# Fitting a nanobody to a bacterial globin

The surface this nanobody covers consists of helices and nearby loop residues on a globin from an Alphaproteobacteria bacterium. It combines acidic side chains with a nonpolar patch of leucine, valine and methionine.

Target sequence: MTIMSVQGENILESLELVSEAQGDLTEPVYAILFDAHPELEPLFALDTDGGVRGSMLQYALECIMDYIGDRTLVTNFVSSSRYVHHGYGVPEHDFDDFFVAIKQCCQATLGARWTDAMDAEWQAMLKDLSNMKGI

Starting nanobody: QVQLVESGGGLVQPRGSLRLSCAASGFTFLIIGMSWYRQAPGKEREMVSTIKLRRGRTNYSDSVKGRFTISRDNAKNTVYLHMNSLKPEDTAVYYCNAKGFGPTPWGQGTQVTVSS

Co-folded model of the target and the binder:
Amino acid sequence: MTIMSVQGENILESLELVSEAQGDLTEPVYAILFDAHPELEPLFALDTDGGVRGSMLQYALECIMDYIGDRTLVTNFVSSSRYVHHGYGVPEHDFDDFFVAIKQCCQATLGARWTDAMDAEWQAMLKDLSNMKGI
Amino acid sequence: QVQLVESGGGLVQPRGSLRLSCAASGFTFLIIGMSWYRQAPGKEREMVSTIKLRRGRTNYSDSVKGRFTISRDNAKNTVYLHMNSLKPEDTAVYYCNAKGFGPTPWGQGTQVTVSS
Repeated sequence: MTIMSVQGENILESLELVSEAQGDLTEPVYAILFDAHPELEPLFALDTDGGVRGSMLQYALECIMDYIGDRTLVTNFVSSSRYVHHGYGVPEHDFDDFFVAIKQCCQATLGARWTDAMDAEWQAMLKDLSNMKGI
Repeated sequence: QVQLVESGGGLVQPRGSLRLSCAASGFTFLIIGMSWYRQAPGKEREMVSTIKLRRGRTNYSDSVKGRFTISRDNAKNTVYLHMNSLKPEDTAVYYCNAKGFGPTPWGQGTQVTVSS
């Protein structure tokens, strides 16, 4: 991306608004993910208390927060999160769908407050994150 | 899991000052903002001040505006409430609360008593 690509200000604004409106995103994010990719839900059958789903969301959010910050750790966060998902049988490329589900959850939460600038920055970030597959 | 510990409360004379601290531990990377609330005996818990940790934006209730200042030290994962010009009506248990993604914990509270 160019130096005028993702600055992260609109992503950060969206996350601040979402955090005010919605506390724990685990259930709504996984509902969106499983609606789009129902074949993934059986892979979490052993996650009876939701701890694995919560940890995977937490890592994904850490990747996003590092991306919009100084981007010094984001490749390691993405790789570590994919490794944890792989240990539970989730194919590594399906982790990118997880970031899409997070964006869709934020968009749904904000409704009319979701701006074109937010959408563009989220989309650009998701593209960058997908390219960090262990290069 | 985020855990919050308030400290710095005490007994103070009117027009005095106190500094409260709220130290956060655990997965603090996911905290977007922190808030101070207070609850006087027989009253509902009310917002006092908020701060956004990344951009430092602050907000204050009208009852404390100009007298209280919220600040942060992100290196220590700590938020402060600097209370000046204290009044007897500021007497309450002061709580901090974290806002972010996941459970939104409360601290145990710290008592502030302003003598009349």

Residues are numbered sequentially along each chain, without an antibody numbering scheme. All structures here are predicted, and every verdict on binding is computed from them rather than measured. Each variant is compared with the reference, the best design up to that point.

## Phe101 to Leu

What happens when Phe101, in the nanobody's CDR3 loop, becomes leucine?

The variant is predicted to bind more tightly and becomes the reference. Phenylalanine rests against the target's Leu15, Val18, Ser19, Leu25 and Leu61. Leucine gives up Val18, keeps the others and adds a backbone hydrogen bond with Leu25, while binder Ile32 gains contact with target Leu15. The smaller side chain probably lets the two backbones meet while still covering the nonpolar patch.

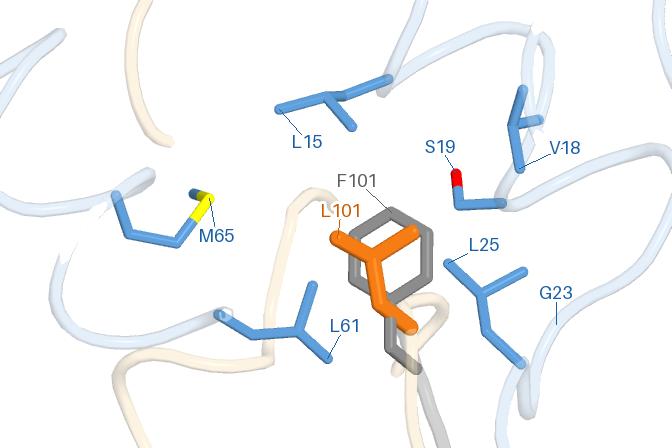
Phe101 to Leu, with the old side chain in gray, the new one in orange and target residues, including Leu15, Leu25 and Leu61, in blue. In every panel, a dashed line is a polar contact in that particular model; the text follows the consensus of the predictions, so the two can differ.

## Lys52 to Arg

Does it matter whether lysine or arginine supplies the positive charge at this CDR2 position?

Arginine ranks worse, so lysine stays. Lys52 lies against target Glu16 and forms a salt bridge with Glu20. The arginine cannot be placed reliably, which leaves the cause uncertain.

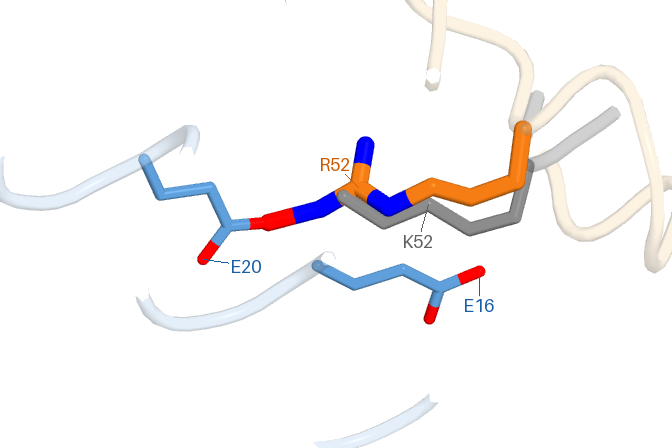
Lys52 to Arg beside target Glu16 and Glu20.

## Phe27 to Asn and Thr104 to Asn

How does the design fare with new asparagines in both CDR1 and CDR3?

The pair is expected to enhance affinity, and both are carried forward. Phe27 leans on target Gln58, whereas Asn27 hydrogen-bonds to Gln58 and Glu62, polar partners that suit an amide. Thr104 has no consistent contact, and Asn104 only grazes target Ser19, Gly23 and Asp24. Binder Phe29 also gains contact with target Met65 and Asp66, and binder Leu30 with Glu62. Neither replacement is tested alone, so their contributions cannot be separated.

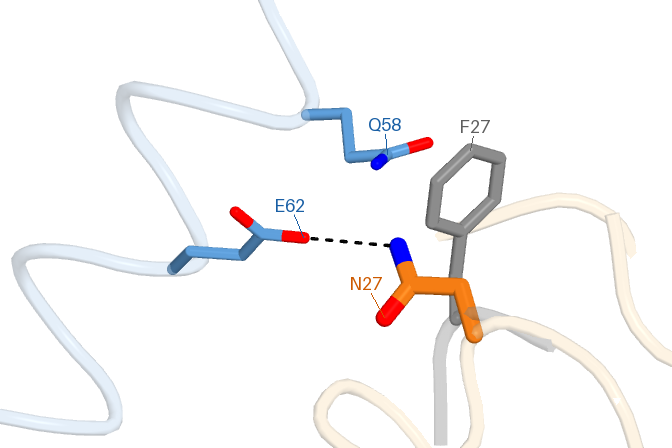
Phe27 to Asn with target Gln58 and Glu62.

## Phe29 to Ser

What follows from trading this CDR1 ring for a small hydroxyl side chain?

The calculation favors serine, which joins the reference. Phe29 touches the target's Glu62, Met65 and Asp66, while Ser29 makes a hydrogen bond to Glu62. A hydroxyl plausibly suits these acidic surroundings better than a nonpolar ring, even though it covers less surface.

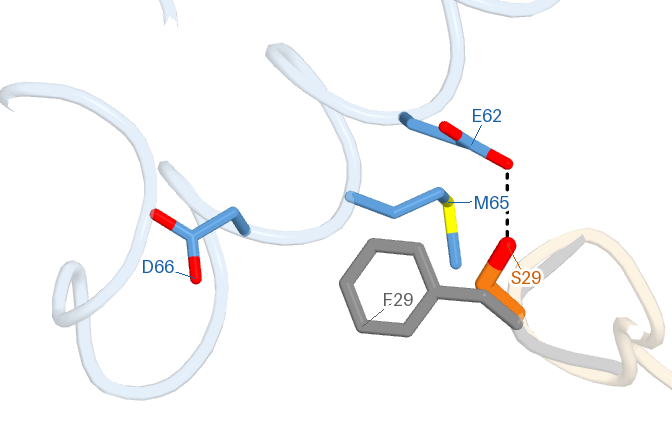
Phe29 to Ser near target Glu62, Met65 and Asp66.

## Ile32 to Met and Lys52 to Tyr

What is the effect of methionine in CDR1 combined with tyrosine in CDR2?

Predicted binding is about the same, and neither is adopted. Met32 keeps isoleucine's contacts with target Leu15, Glu16 and Ser19 and also reaches Met65. Tyr52 still lies against Glu16, with a hydrogen bond to Glu20 replacing the salt bridge. Binder Arg54 loses its hydrogen bond to the Met65 backbone and binder Arg55 its salt bridge with target Glu13, though both gain packing. Gains and losses may cancel.

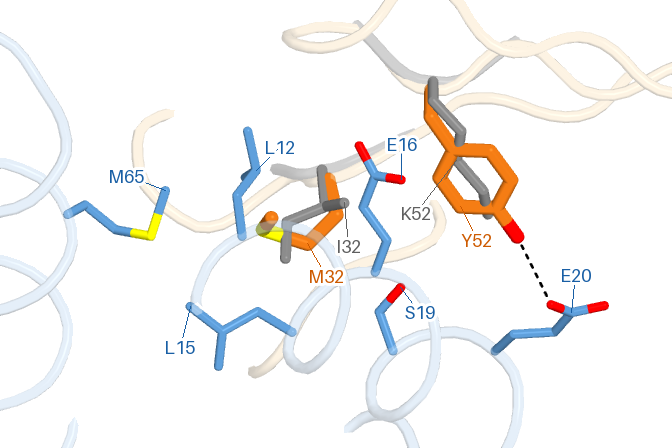
Ile32 to Met and Lys52 to Tyr among target Leu15, Glu16, Glu20 and Met65.

## Arg54 to Ile

How does a branched, nonpolar side chain compare with arginine here in CDR2?

It is predicted to bind far more weakly, and Arg54 remains. Arginine rests on target Leu12 and hydrogen-bonds to the Met65 backbone. Isoleucine touches Leu12, Met65 and Ile68 but lacks that bond. CDR1 suffers too: Asn27 loses its bond to target Glu62, Leu30 its contact with Gln58, and Ile32 its contact with Ser19. A new salt bridge from binder Arg57 to target Glu9 does not compensate. Arg54 may help position the whole nanobody.

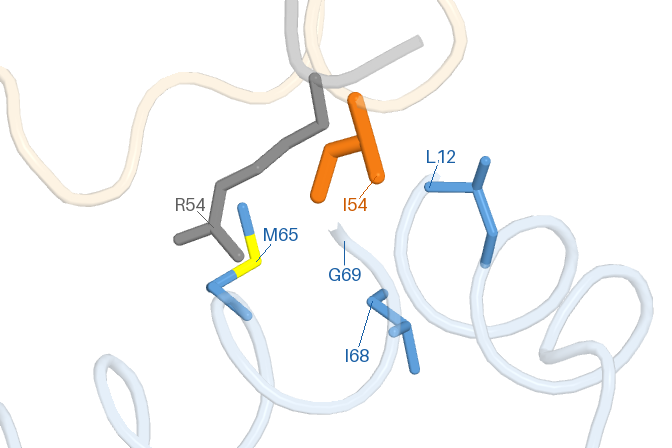
Arg54 to Ile, with the old binder laid onto the new pose, near target Leu12, Met65 and Ile68.

## Gly102 to Asp

What does an acidic side chain do in place of this CDR3 glycine?

It is expected to reduce affinity and is set aside. In the reference, Gly102 shares a backbone hydrogen bond with target Asp24. Asp102 loses that bond and merely brushes Gly23 and Asp24. Both charge repulsion and reduced backbone freedom could contribute.

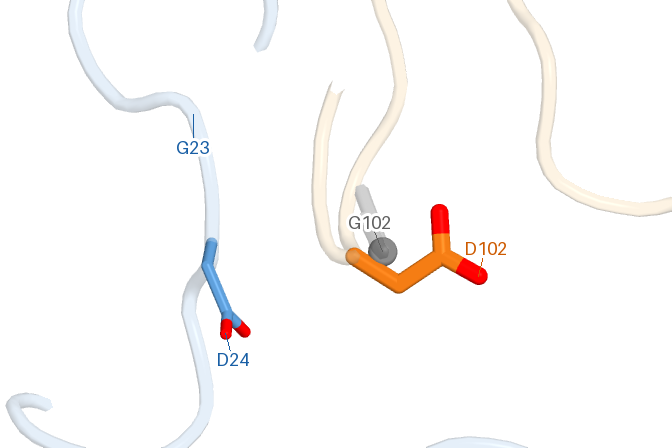
Gly102 to Asp next to target Gly23 and Asp24.

## Lys52 to Leu

How does the complex respond when this CDR2 lysine becomes leucine?

The replacement is predicted to destabilize it, so the reference stands. Leucine preserves the contact with target Glu16 but cannot form the salt bridge with Glu20. Since the tyrosine variant bonds to Glu20 and holds level, albeit with a second replacement, a well-placed polar partner for Glu20 seems useful.

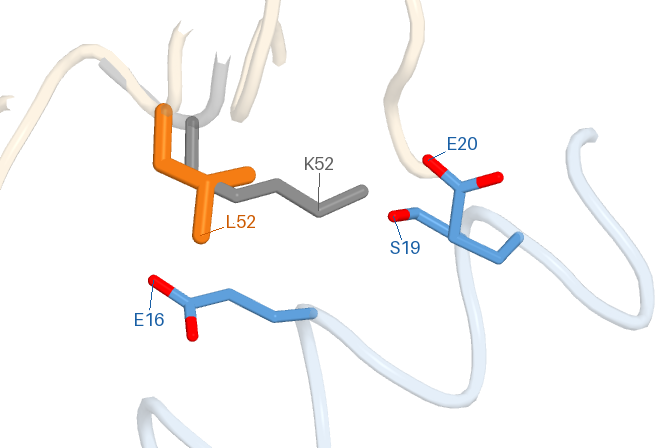
Lys52 to Leu with target Glu16, Ser19 and Glu20.

## Gly102 to Pro

What if proline stiffens CDR3 at position 102?

This variant ranks far worse and is dropped. Proline has no backbone NH to donate, and simple contact replaces the hydrogen bond with target Asp24. Binder Pro103 gains contact with target Gly23, but Leu101 loses its bond to target Leu25, Arg54 its bond to Met65, and Ile32 its contact with Ser19. The rigid ring appears to disturb the fit well beyond its own position.

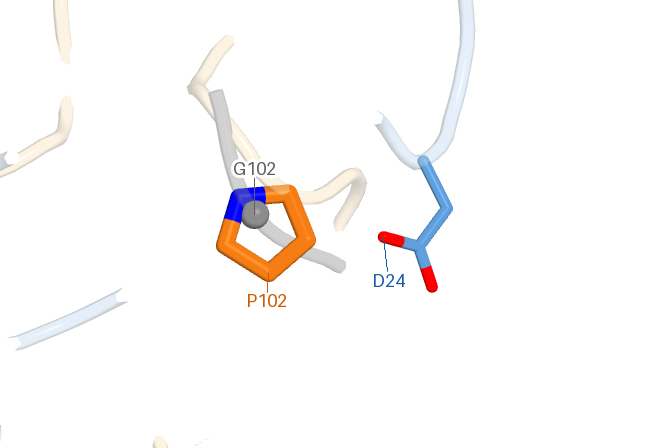
Gly102 to Pro beside target Asp24.

## Gly102 to His

How does histidine, with its polar ring, fare in place of Gly102?

It is disfavored by the calculation, and glycine is retained. His102 hydrogen-bonds to the backbone of target Gly54 and lies against Gln58, but the backbone bond with Asp24 is gone. The new contacts apparently do not repay that loss.

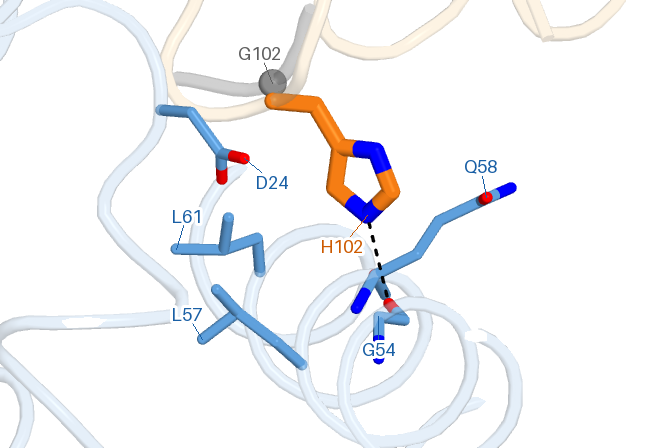
Gly102 to His with target Asp24, Gly54 and Gln58.

## Arg54 to Ser and Leu101 to Phe

What results from a serine in CDR2 together with the original phenylalanine in CDR3?

Weaker binding is predicted, so neither is kept. Ser54 touches target Leu12 and Glu13 and hydrogen-bonds to Glu16, but lacks arginine's bond to Met65. Its binder neighbors Leu53 and Arg55 gain hydrogen bonds through their backbones. Phe101 picks up target Val18 and Ser19 but loses the backbone bond with Leu25, and binder Ser29 loses its bond to Glu62. Either replacement, or both, could be responsible.

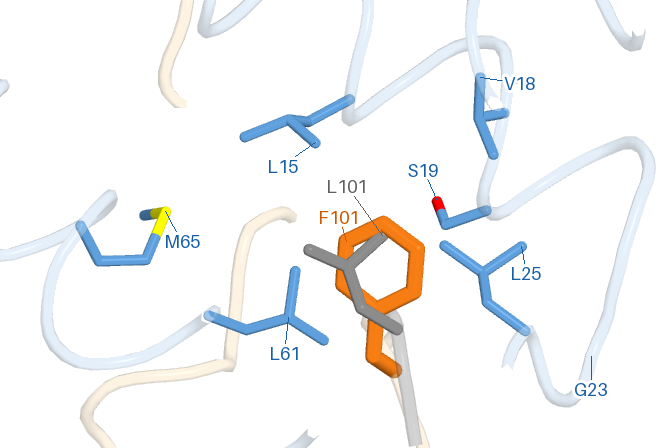
Leu101 to Phe amid target Leu15, Val18, Ser19, Leu25 and Leu61.

## Pro103 to Tyr

What happens when this CDR3 proline gives way to a large aromatic residue?

The variant is predicted to destabilize the complex greatly, and Pro103 stays. Proline sits against target Asp24. Tyr103 instead makes a backbone hydrogen bond with Gly23, while binder Leu101 loses its bond with target Leu25. Proline may support a loop shape that bulky tyrosine distorts.

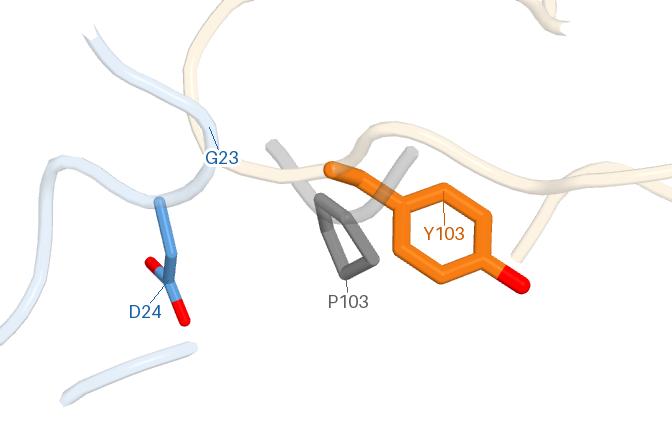
Pro103 to Tyr near target Gly23 and Asp24.

## Lys99 to Arg

How does exchanging lysine for arginine play out in CDR3?

The two rank about equally, and the reference keeps lysine. Lys99 rests against target Glu20, whereas Arg99 hydrogen-bonds to the backbone of Ser19 and Glu20. The contacts alone do not explain why these bonds bring no advantage.

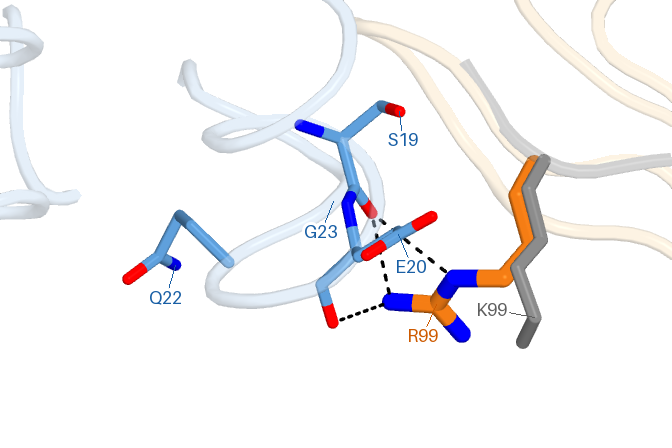
Lys99 to Arg alongside target Ser19 and Glu20.

## Ile32 to Met and Pro103 to Gly

What comes of pairing methionine in CDR1 with a flexible glycine in CDR3?

Expected affinity hardly changes, and neither is carried forward. Met32 again adds contact with target Met65, while Gly103 only skims Gly23 and Asp24. Binder Asn104 gains a hydrogen bond to the target's Ser19 backbone, and binder Asn27 exchanges its bond to Glu62 for contact with Gln58. Proline thus seems dispensable, at least in this combination.

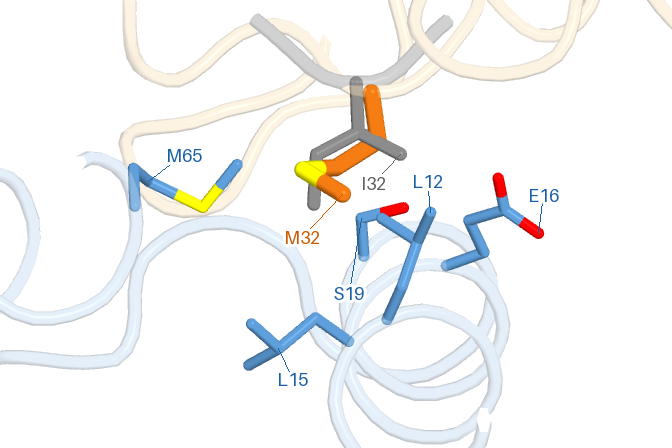
Ile32 to Met with target Leu15, Glu16, Ser19 and Met65.

## Leu30 to His and Gly102 to Leu

Where does a variant with histidine in CDR1 and leucine in CDR3 rank?

It comes out roughly level with the reference, which is retained. Leu30 touches target Gln58, Leu61 and Glu62, but His30 keeps only Gln58. Leu102 gives up the Asp24 backbone bond and settles against target Leu57, Gln58 and Leu61. Among other shifts, binder Ser29 loses its bond to Glu62. Leucine's new packing may offset the losses, though the paired replacements leave this uncertain.

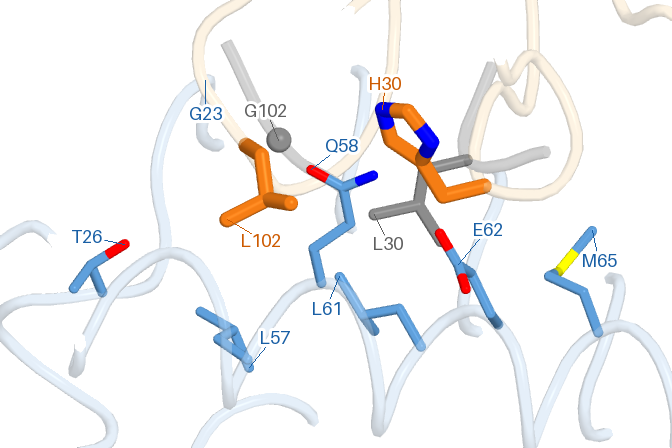
Gly102 to Leu and Leu30 to His near target Leu57, Gln58, Leu61 and Glu62.

## Gly100 to Phe

What does adding an aromatic ring at this CDR3 glycine do?

It is expected to reduce affinity sharply and is not kept. Gly100 makes only glancing contact with target Ser19, Gly23 and Asp24. Phe100 just grazes Gly23, and binder Ile32 loses contact with Ser19. These small changes do not explain so large an effect, but the loop may need glycine's size or backbone freedom.

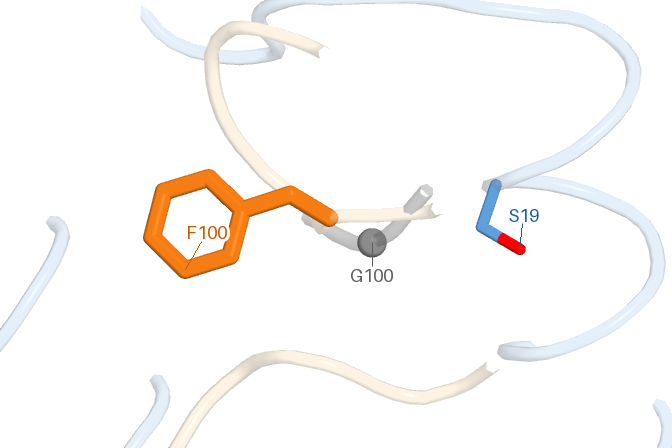
Gly100 to Phe beside target Ser19.

## The resulting design

The best design carries Phe27 to Asn, Phe29 to Ser, Phe101 to Leu and Thr104 to Asn. It ranks far better than the starting nanobody, and its interface is predicted with moderate confidence.

Final sequence: QVQLVESGGGLVQPRGSLRLSCAASGNTSLIIGMSWYRQAPGKEREMVSTIKLRRGRTNYSDSVKGRFTISRDNAKNTVYLHMNSLKPEDTAVYYCNAKGLGPNPWGQGTQVTVSS

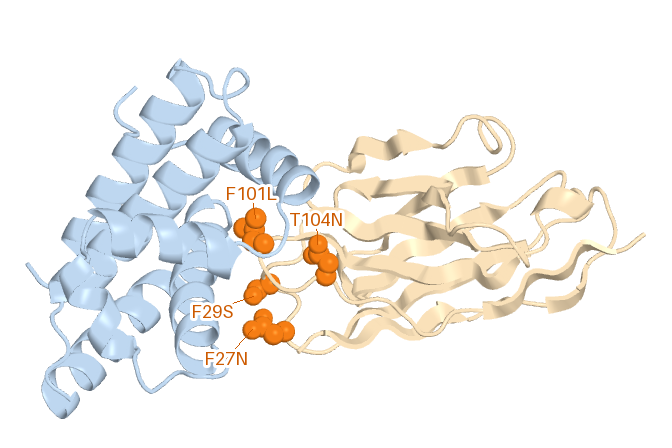
The whole final complex, with the target in pale blue, the binder in pale orange and side chains that differ from the start as orange spheres.

## What this target wants from a binder

In CDR3, the predictions favor leucine over phenylalanine at 101, against target Leu15, Leu25 and Leu61, with backbone hydrogen bonds from binder positions 101 and 102 to Leu25 and Asp24. Gly100, Gly102 and Pro103 suit this arrangement.

In CDR1, they favor small hydrogen-bond donors facing target Glu62: Ser29 and, less certainly, Asn27. Binder Leu30 and Ile32 supply nonpolar packing.

In CDR2, they favor Lys52 paired with target Glu20 and Arg54 reaching the target's Met65 backbone. Binder Arg55, which is never varied, forms salt bridges with target Glu9, Glu13 and Glu16.

The predictions argue against phenylalanine at 100, aspartate, histidine or proline at 102, tyrosine at 103, leucine or arginine at 52, and isoleucine at 54. On this surface, extra packing gained at the cost of backbone hydrogen bonds at best breaks even.